The starting design is a 94-residue helical minibinder modelled against FliW, a flagellar assembly protein from an unclassified Cellulomonas.

Target sequence: MTADLVDAARRTHLPEHLHLQAPMPGLAGYEDFTLTPLDDAGVLYALRSEPEGARPVRLFVVDPAVFFPEYAPVLDADVLTALGTDRAHAVRLVVVRPAEGGEPPTANLLAPLVLDPVSGTAVQTVLTEDWPLRAPLAPAA

Starting binder sequence: SEEERREREEILKFYEELAKKVEEYQKFMRENYGKLSKEEKRRIREKMLAKIKREIDEEKKKFKGRHEGLFTIIAVVLHLAIMAFDDDVLNGNQ

Structure prediction before any mutation:
């Protein structure tokens, strides 16, 4: 499977503001984020929060379909209902760790950030399937 | 398909050469991290991002719109490698 299957015509318009229904692990108090695209194809985004009285944080998220075309996780129906969306409309982004000590950047495929693109309501949910927590991001031939 | 495979191999060689430049940047940042102000780190990082974007855009022209997905992956991977040295970026368990 090559990246060419997700080529060129990809144009994704996601909401500029996300409200997380629960904080991500280790980020108590960080529930409102801005989502800013960092590339022209809408694959890499910065996810930022600066709550009053707390240190600003920045995470990176990617559209996993570009890197992992076979990534098709089963989303819990209760998660979709709580977001006010359905399986056909929900968007999945994955948190990416930038490179660490000379290693490639990695994506958390085990716990996607699932969002309703209409409302901007989102939650990070841990999947029950065996997906890697730290999947390497690298170009492939 | 043979031409497509050959072109992808050429692009991966381009990626490897560009990745070496990012590795040199990473080595510099690792060795000088505590000596640089936040503003100096930002300027150096932004310069490297602009350089990488410029080189990728120039290489893409050789392929006249072919292989855009592969170039997007290369751009994203290198962007993330450069951003590893941003003070505000979390490297937690999220």
């Amino acid at each position: 499977m090559t990246a060419d299957l997700v080529d060129a015509a990809r144009r994704t318009h996601l909401p500029e503001h996300l409200h997380l229904q629960a904080p991500m692990p280790g980020l108590a108090g960080y529930e409102d984020f801005t989502l800013t695209p960092l590339d022209d194809a809408g694959v890499l985004y910065a996810l930022r929060s600066e709550p009053e009285g707390a240190r600003p944080v920045r995470l990176f998220v990617v559209d996993p379909a570009v890197f992992f075309p076979e990534y098709a996780p089963v989303l819990d129906a209760d998660v979709l209902t709580a977001l006010g969306t359905d399986r056909a409309h929900a968007v999945r982004l994955v948190v990416v760790r930038p490179a660490e000590g000379g290693e490639p950047p990695t994506a958390n495929l085990l716990a996607p950030l699932v969002l309703d693109p209409v409302s901007g309501t989102a939650v990070q949910t841990v999947l029950t399937e065996d997906w890697p927590l730290r999947a390497p991001l690298a170009p492939a031939a | 398909s043979e031409e497509e495979r050959r072109e992808r191999e050429e692009i991966l060689k381009f990626y490897e050469e560009l990745a070496k430049k990012v590795e040199e940047y990473q080595k510099f940042m690792r060795e000088n991290y505590g000596k640089l102000s936040k503003e100096e780190k930002r300027r150096i990082r932004e310069k490297m991002l602009a350089k990488i974007k410029r080189e990728i855009d120039e290489e893409k022209k050789k392929f006249k719109g072919r292989h855009e997905g592969l170039f997007t992956i290369i751009a994203v991977v290198l962007h993330l490698a450069i951003m590893a040295f941003d003070d505000d970026v979390l490297n937690g368990n999220q």

Binder helix 3 lays Ile73, Val76, Val77, Leu80 and Met83 across a hydrophobic target surface that includes Leu44, Phe60 and Phe67. In the binder's tail, Asp86 forms a salt bridge with target Arg58, and Leu90 hydrogen-bonds to that residue, backbone to backbone.

All structures and binding outcomes here are computed predictions, not measurements. Each variant alters the template, the best binder so far, and its substitutions carry forward only if it becomes the new template.

## Variant 1

Problem: Assume Ile73 to Val, His79 to Trp, Asp87 to Asn and Leu90 to Lys are introduced. Is binding predicted to drop?

Solution: Yes, it is predicted to drop sharply. Lys90 loses leucine's packing against target Leu27 and Leu59 and its backbone bond to Arg58, while Val73 no longer reaches target Val66. Trp79 gains contacts, but placing a charge by the tail's hydrophobic site may outweigh them.

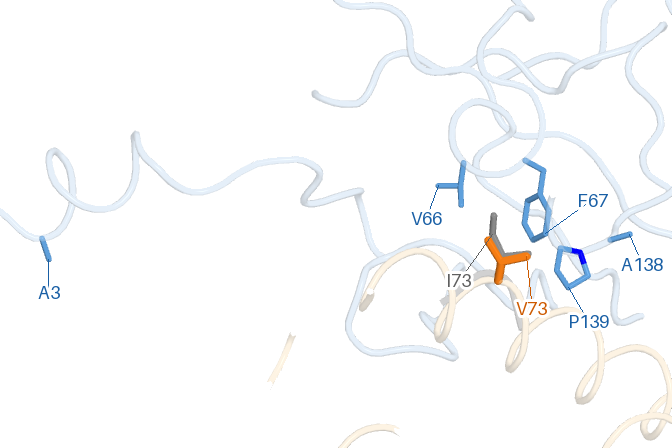
Ile73 to Val near target Val66, Phe67 and Pro139, with the old side chain gray, the new one orange and target residues blue. These views use one predicted model apiece and draw its polar contacts as dashes; the discussion ignores those that don't recur across predictions.

## Variant 2

Problem: In the model, do Arg8 to Asp, His67 to Met, Leu70 to Ala and Leu80 to Ile tighten or loosen the complex?

Solution: They loosen the modelled complex greatly, leaving no reliable placement. Of the replaced residues, only Leu80 is well embedded, among target Leu44, Phe60, Val96 and Pro105. Isoleucine branches nearer the backbone and may fit poorly there, though its effect is not isolated.

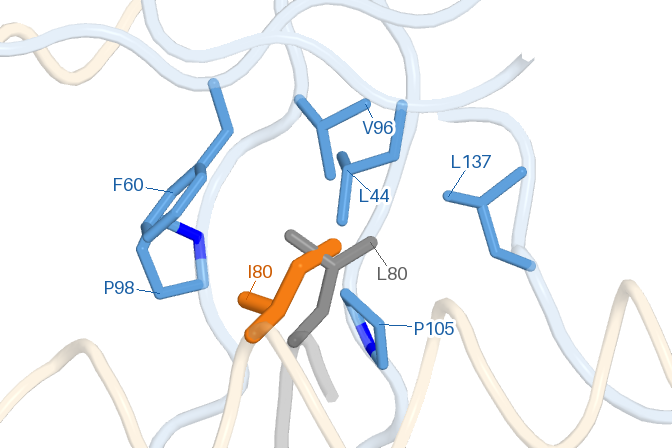
Leu80 to Ile among target Leu44, Phe60, Val96 and Pro105.

## Variant 3

Problem: Do Glu23 to Lys and Leu90 to Phe strengthen or weaken the complex?

Solution: They are predicted to strengthen it. Phe90 keeps the contacts with target Leu27, Leu59 and the Arg58 backbone, trading Val57 for Gly26. Its ring may fill this hydrophobic site better. Lys23 makes no lasting contact, although its charge could contribute. This variant becomes the template.

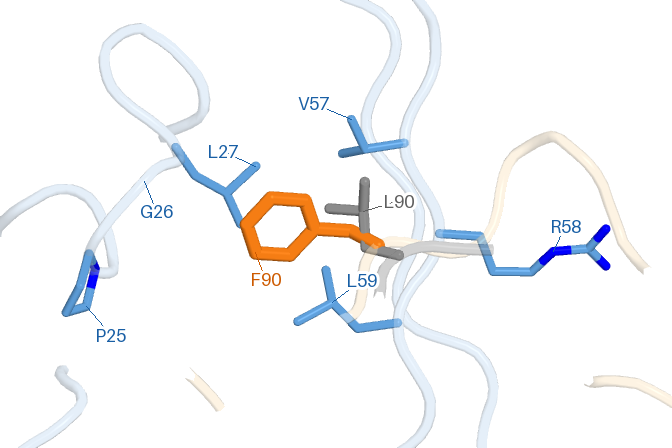
Leu90 to Phe beside target Gly26, Leu27, Arg58 and Leu59.

## Variant 4

Problem: Is complex formation favoured or disfavoured by Leu70 to Val and Ile74 to Leu?

Solution: Strongly disfavoured, the model predicts. Val70 gives up a glancing contact with target Pro139 and Ala140, while Leu74 still meets Pro139. Elsewhere, binder Val77 shifts from target Phe67 to Pro105. These modest changes do not readily explain so large a loss.

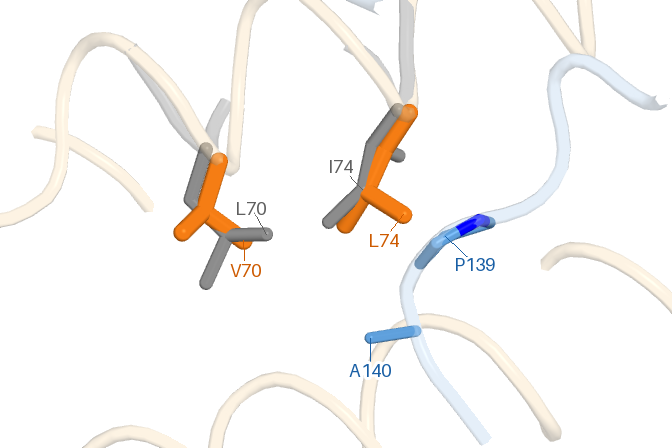
Ile74 to Leu and Leu70 to Val near target Pro139 and Ala140.

## Variant 5

Problem: Would Leu12 to Tyr, Val77 to Tyr, His79 to Tyr and Gly92 to Phe hurt how this binder sticks?

Solution: Yes, they are predicted to hurt. Tyr12 loses target Ala140 and Ala141. Tyr77 gains a hydrogen bond to target Leu137 but loses Phe67, and Tyr79 exchanges target Leu44 for Asp39. The larger rings may unsettle helix 3, despite Phe92 gaining target Leu27.

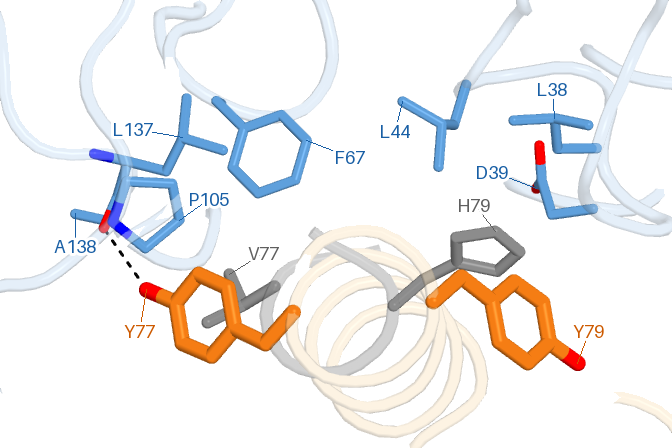
Val77 to Tyr and His79 to Tyr with target Asp39, Leu44, Phe67 and Leu137.

## Variant 6

Problem: Might the variant with Ile74 to Gly and Val76 to Gln be expected to bind more poorly?

Solution: Yes, much poorer binding is expected, with no dependable bound arrangement. In the template, Ile74 touches target Pro139 and Val76 nestles against target Val43, Leu44 and Phe67. Glycine tends to destabilize helices and glutamine brings polarity to an oily patch, so either could be responsible.

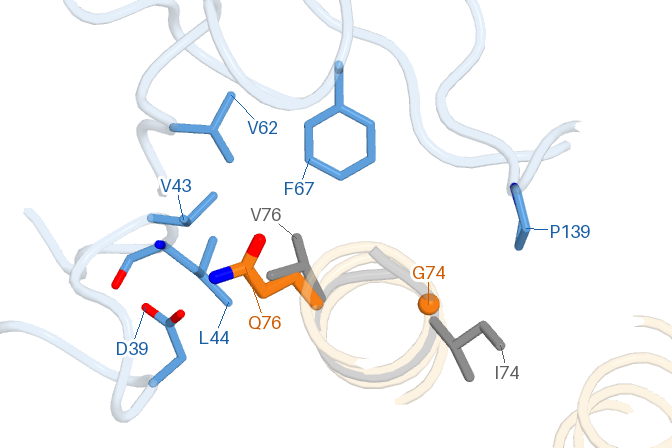
Val76 to Gln and Ile74 to Gly, overlaid on the template's pose, near target Val43, Leu44, Phe67 and Pro139.

## Variant 7

Problem: Assume Ala81 to Lys is introduced. Is binding predicted to drop?

Solution: No, it is predicted to rise. Ala81 has no stable partner, whereas lysine lies against target Pro105 and hydrogen-bonds to the Glu103 backbone. Binder Gln26 and Arg30 also engage target Glu100. A long, positive side chain appears to suit this acidic loop, and Lys81 joins the template.

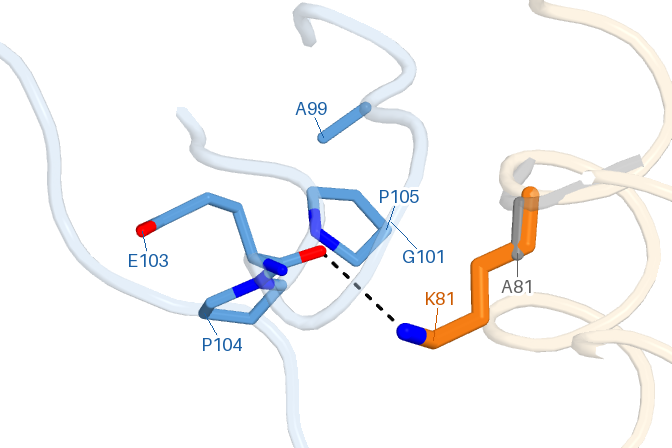
Ala81 to Lys beside target Gly101, Glu103 and Pro105.

## Variant 8

Problem: In the model, does Val76 to Tyr tighten or loosen the complex?

Solution: It loosens the modelled complex considerably. Tyr76 retains target Val43, Leu44 and Phe67 and adds a hydrogen bond to Asp39, yet binder Arg8, Leu12 and Gln26 all lose contacts. The ring probably needs more room than the site offers and shifts the binder.

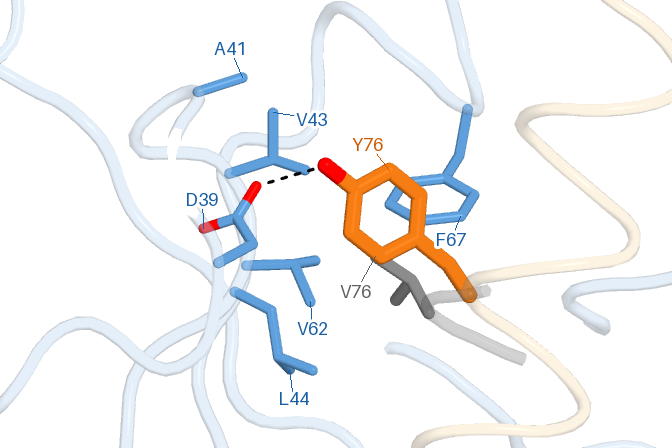
Val76 to Tyr among target Asp39, Val43, Leu44 and Phe67.

## Variant 9

Problem: Do Thr72 to Ile, Ile73 to Leu, Gly92 to Gln and Gln94 to Asn strengthen or weaken the complex?

Solution: They are predicted to weaken it. Leu73 loses target Pro139, while Ile72 adds target Ala41. The shorter Asn94 releases target Val95 and Gln124, which binder Gln92 takes over. With gains and losses so mixed, the contacts point to no clear cause.

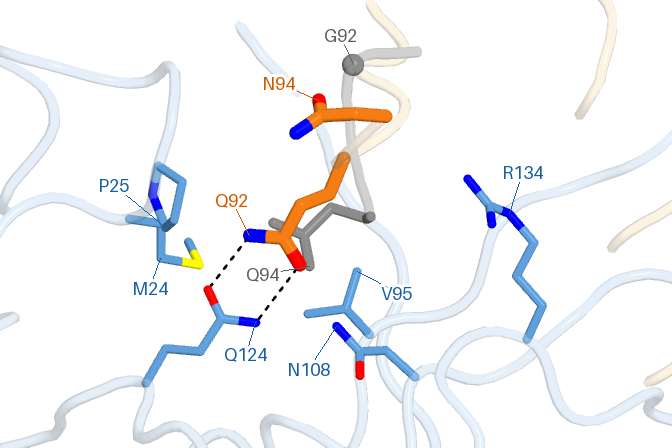
Gln94 to Asn and Gly92 to Gln near target Val95, Gln124 and Arg134, with the template overlaid on the new pose.

## Variant 10

Problem: Is complex formation favoured or disfavoured by Arg30 to Asn, Ile73 to Tyr, Val76 to Met and His79 to Phe?

Solution: Heavily disfavoured in the prediction. Asn30 drops the salt bridge to target Glu100. Tyr73 and Met76 lose target Val66 and Val43 respectively, both reaching Leu137 instead, and Phe79 only grazes target Leu38 and Leu44. Added bulk plausibly disturbs the seating of helix 3.

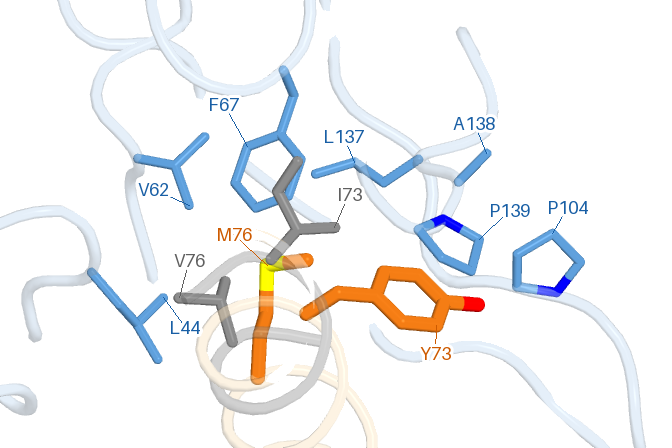
Ile73 to Tyr and Val76 to Met with target Leu44, Phe67, Leu137 and Pro139.

## Variant 11

Problem: Would Val76 to Ala and Phe90 to Ile hurt how this binder sticks?

Solution: Yes, the pair is predicted to hurt. Ala76 falls short of target Val43, and neighbouring Val77 loses target Phe67. Ile90 preserves the contacts with target Leu27, Leu59 and Arg58, so an underfilled site at position 76 is a reasonable but unproven explanation.

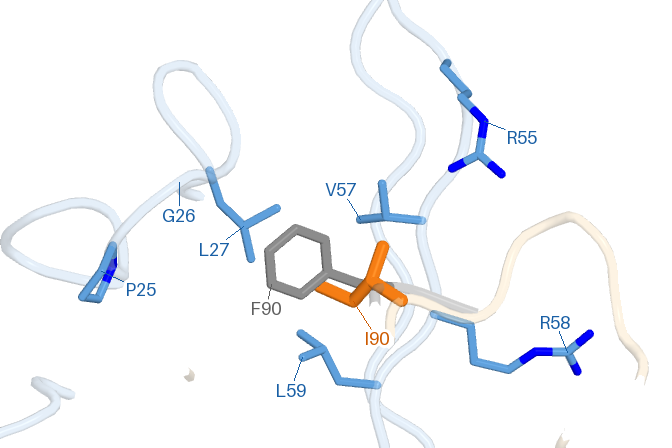
Phe90 to Ile beside target Leu27, Val57, Arg58 and Leu59.

## Variant 12

Problem: Might the variant with Gln26 to Tyr and Asp87 to Tyr be expected to bind more poorly?

Solution: Yes, poorer binding is expected. Gln26 hydrogen-bonds to the backbone of target Ala99 and Gly101, whereas tyrosine merely rests against that loop. Position 87 has no persistent contact before or after, which suggests that the lost hydrogen bonds matter.

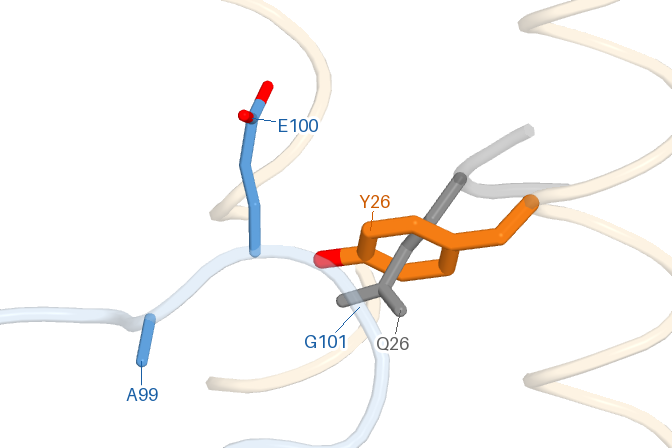
Gln26 to Tyr beside target Ala99, Glu100 and Gly101.

## Variant 13

Problem: Assume Arg8 to Tyr, Leu12 to Ala, Ile74 to Gln and Met83 to Leu are introduced. Is binding predicted to drop?

Solution: Yes, a steep drop is predicted. Position 8 loses its hydrogen bond to target Ala140, and position 12 its packing with target Pro139 and Ala141. Gln74 and Leu83 still touch target Pro139 and Phe60 respectively. Reduced hydrophobic cover around the target's chain end may be the cost.

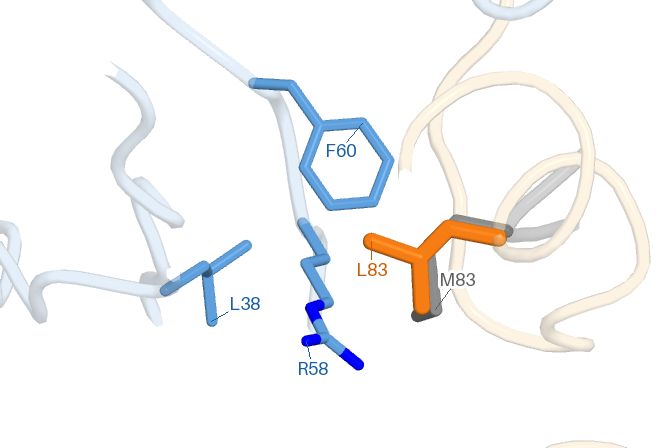
Met83 to Leu near target Leu38, Arg58 and Phe60.

## Variant 14

Problem: In the model, do Phe90 to Ile and Gln94 to Phe tighten or loosen the complex?

Solution: Neither; modelled binding is about the same. Ile90 swaps target Gly26 for Val57. Phe94 gains target Met24, Leu27 and Leu59 but gives up the hydrogen bond to Gln124, while binder Gln26 and Arg30 lose target Glu100. Gains and losses may cancel, and the template stays.

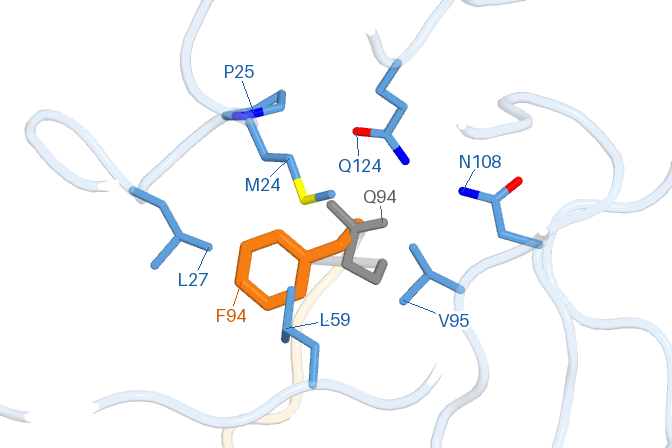
Gln94 to Phe among target Met24, Leu27, Leu59 and Val95.

## Variant 15

Problem: Do Tyr33 to Arg, Gly69 to Glu, Ile73 to Lys and Ala75 to Tyr strengthen or weaken the complex?

Solution: They are predicted to strengthen it. From previously unengaged positions, Arg33 forms a salt bridge with target Glu100 in place of binder Arg30, Tyr75 meets target Asp39, and Glu69 brushes target Val66. Lys73 retains target Val66, Phe67 and Pro139, presumably through its hydrocarbon stem. No single substitution can be credited, and all four enter the template.

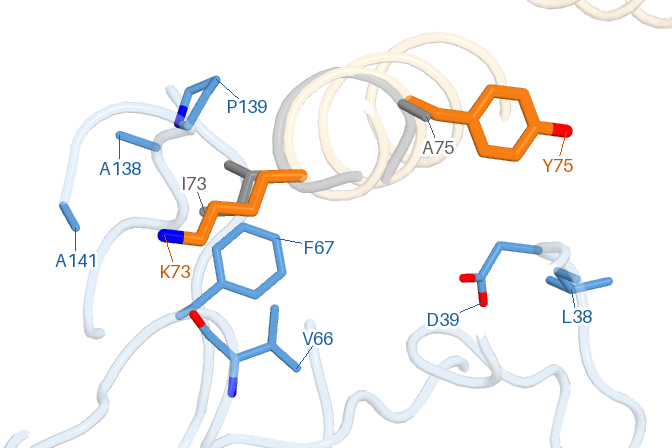
Ile73 to Lys and Ala75 to Tyr with target Asp39, Val66, Phe67 and Pro139.

## Variant 16

Problem: Is complex formation favoured or disfavoured by Met83 to Tyr, Asp86 to Trp, Asp88 to Glu and Asn93 to Asp?

Solution: Strongly disfavoured in the model, which cannot place the binder with confidence. In the template, Met83 contacts target Phe60, Asp86 pairs with target Arg58, Asp88 skims the same strand, and Asn93 bonds to target Arg134. Removing the salt bridge while adding two large rings probably disrupts this region.

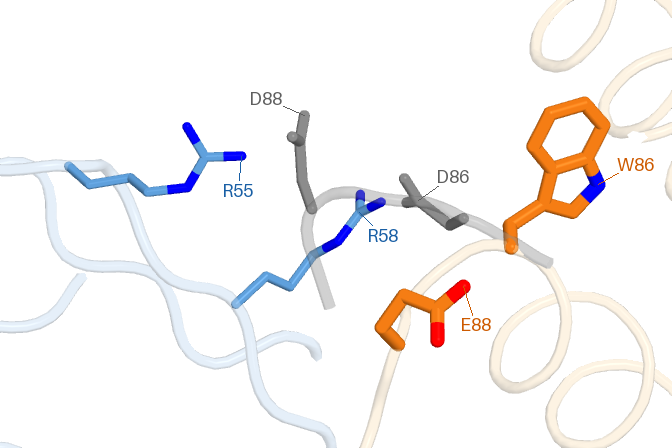
Asp88 to Glu and Asp86 to Trp, overlaid on the template's pose, near target Arg55 and Arg58.

## Variant 17

Problem: Would Glu69 to Asp and Leu80 to Phe hurt how this binder sticks?

Solution: Yes, they are predicted to hurt badly, and no trustworthy pose emerges. Glu69 is peripheral, whereas Leu80 sits among target Leu44, Phe60, Val96 and Pro105. Together with variant 2, this suggests a pocket suited to leucine's shape, although aspartate could also weaken the helix.

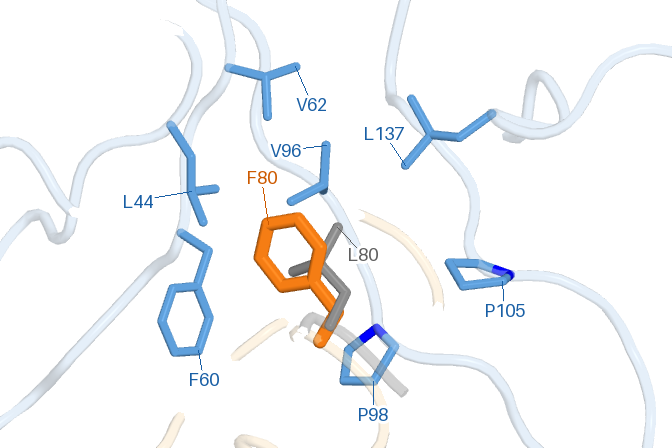
Leu80 to Phe among target Leu44, Phe60, Val96 and Pro105.

## Variant 18

Problem: Might the variant with Leu12 to Arg, Tyr15 to Phe, Val77 to Ile and Val89 to Tyr be expected to bind more poorly?

Solution: No, similar binding is expected. Phe15 and Ile77 keep their predecessors' partners, consistent with conservative substitutions. Arg12 loses target Ala140, and Tyr89 moves from target Phe60 and Pro98 to Pro56, Val57 and Arg58. The template is unchanged.

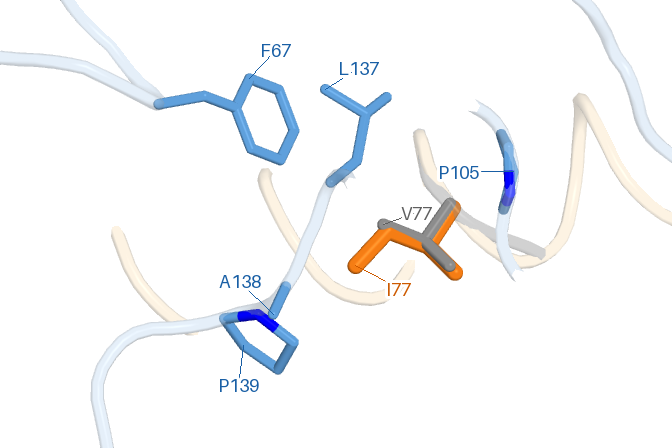
Val77 to Ile among target Phe67, Pro105, Leu137 and Pro139.

## What the predictions favour

The best design is variant 15, predicted to bind far better than the start. It carries Glu23 to Lys, Tyr33 to Arg, Gly69 to Glu, Ile73 to Lys, Ala75 to Tyr, Ala81 to Lys and Leu90 to Phe.

Final binder sequence: SEEERREREEILKFYEELAKKVKEYQKFMRENRGKLSKEEKRRIREKMLAKIKREIDEEKKKFKGRHEELFTKIYVVLHLKIMAFDDDVFNGNQ

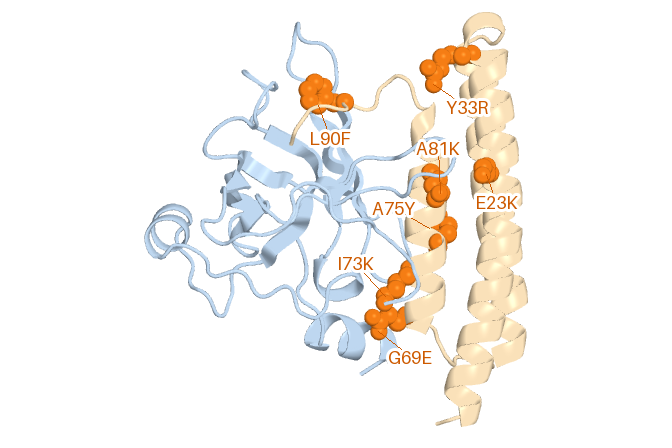
The final complex, with the target pale blue, the binder pale orange and side chains that differ from the start as orange spheres.

The predictions favour a closely fitted hydrophobic centre on binder helix 3: valine at 76, valine or isoleucine at 77 and leucine at 80, flanked by Ile74 and Met83. Position 73 accepts lysine with its packing preserved. In the tail, they favour a hydrophobic residue such as phenylalanine at 90, with its backbone bond and the Asp86 salt bridge both holding target Arg58.

Around that centre, the target's acidic loop at Glu100 and Glu103 appears to want hydrogen-bond donors and positive charge, supplied by binder Gln26, Arg33 and Lys81. Only Lys81 shows its predicted benefit in isolation.

The clearest thing to avoid is a large ring at 76. Variants with several substitutions also caution against shrinking Val76 or making it polar, reshaping Leu80, replacing Ile74, and putting a charge at 90. For this target, the predictions favour preserving the fit of the centre and adding complementary contacts at its edge.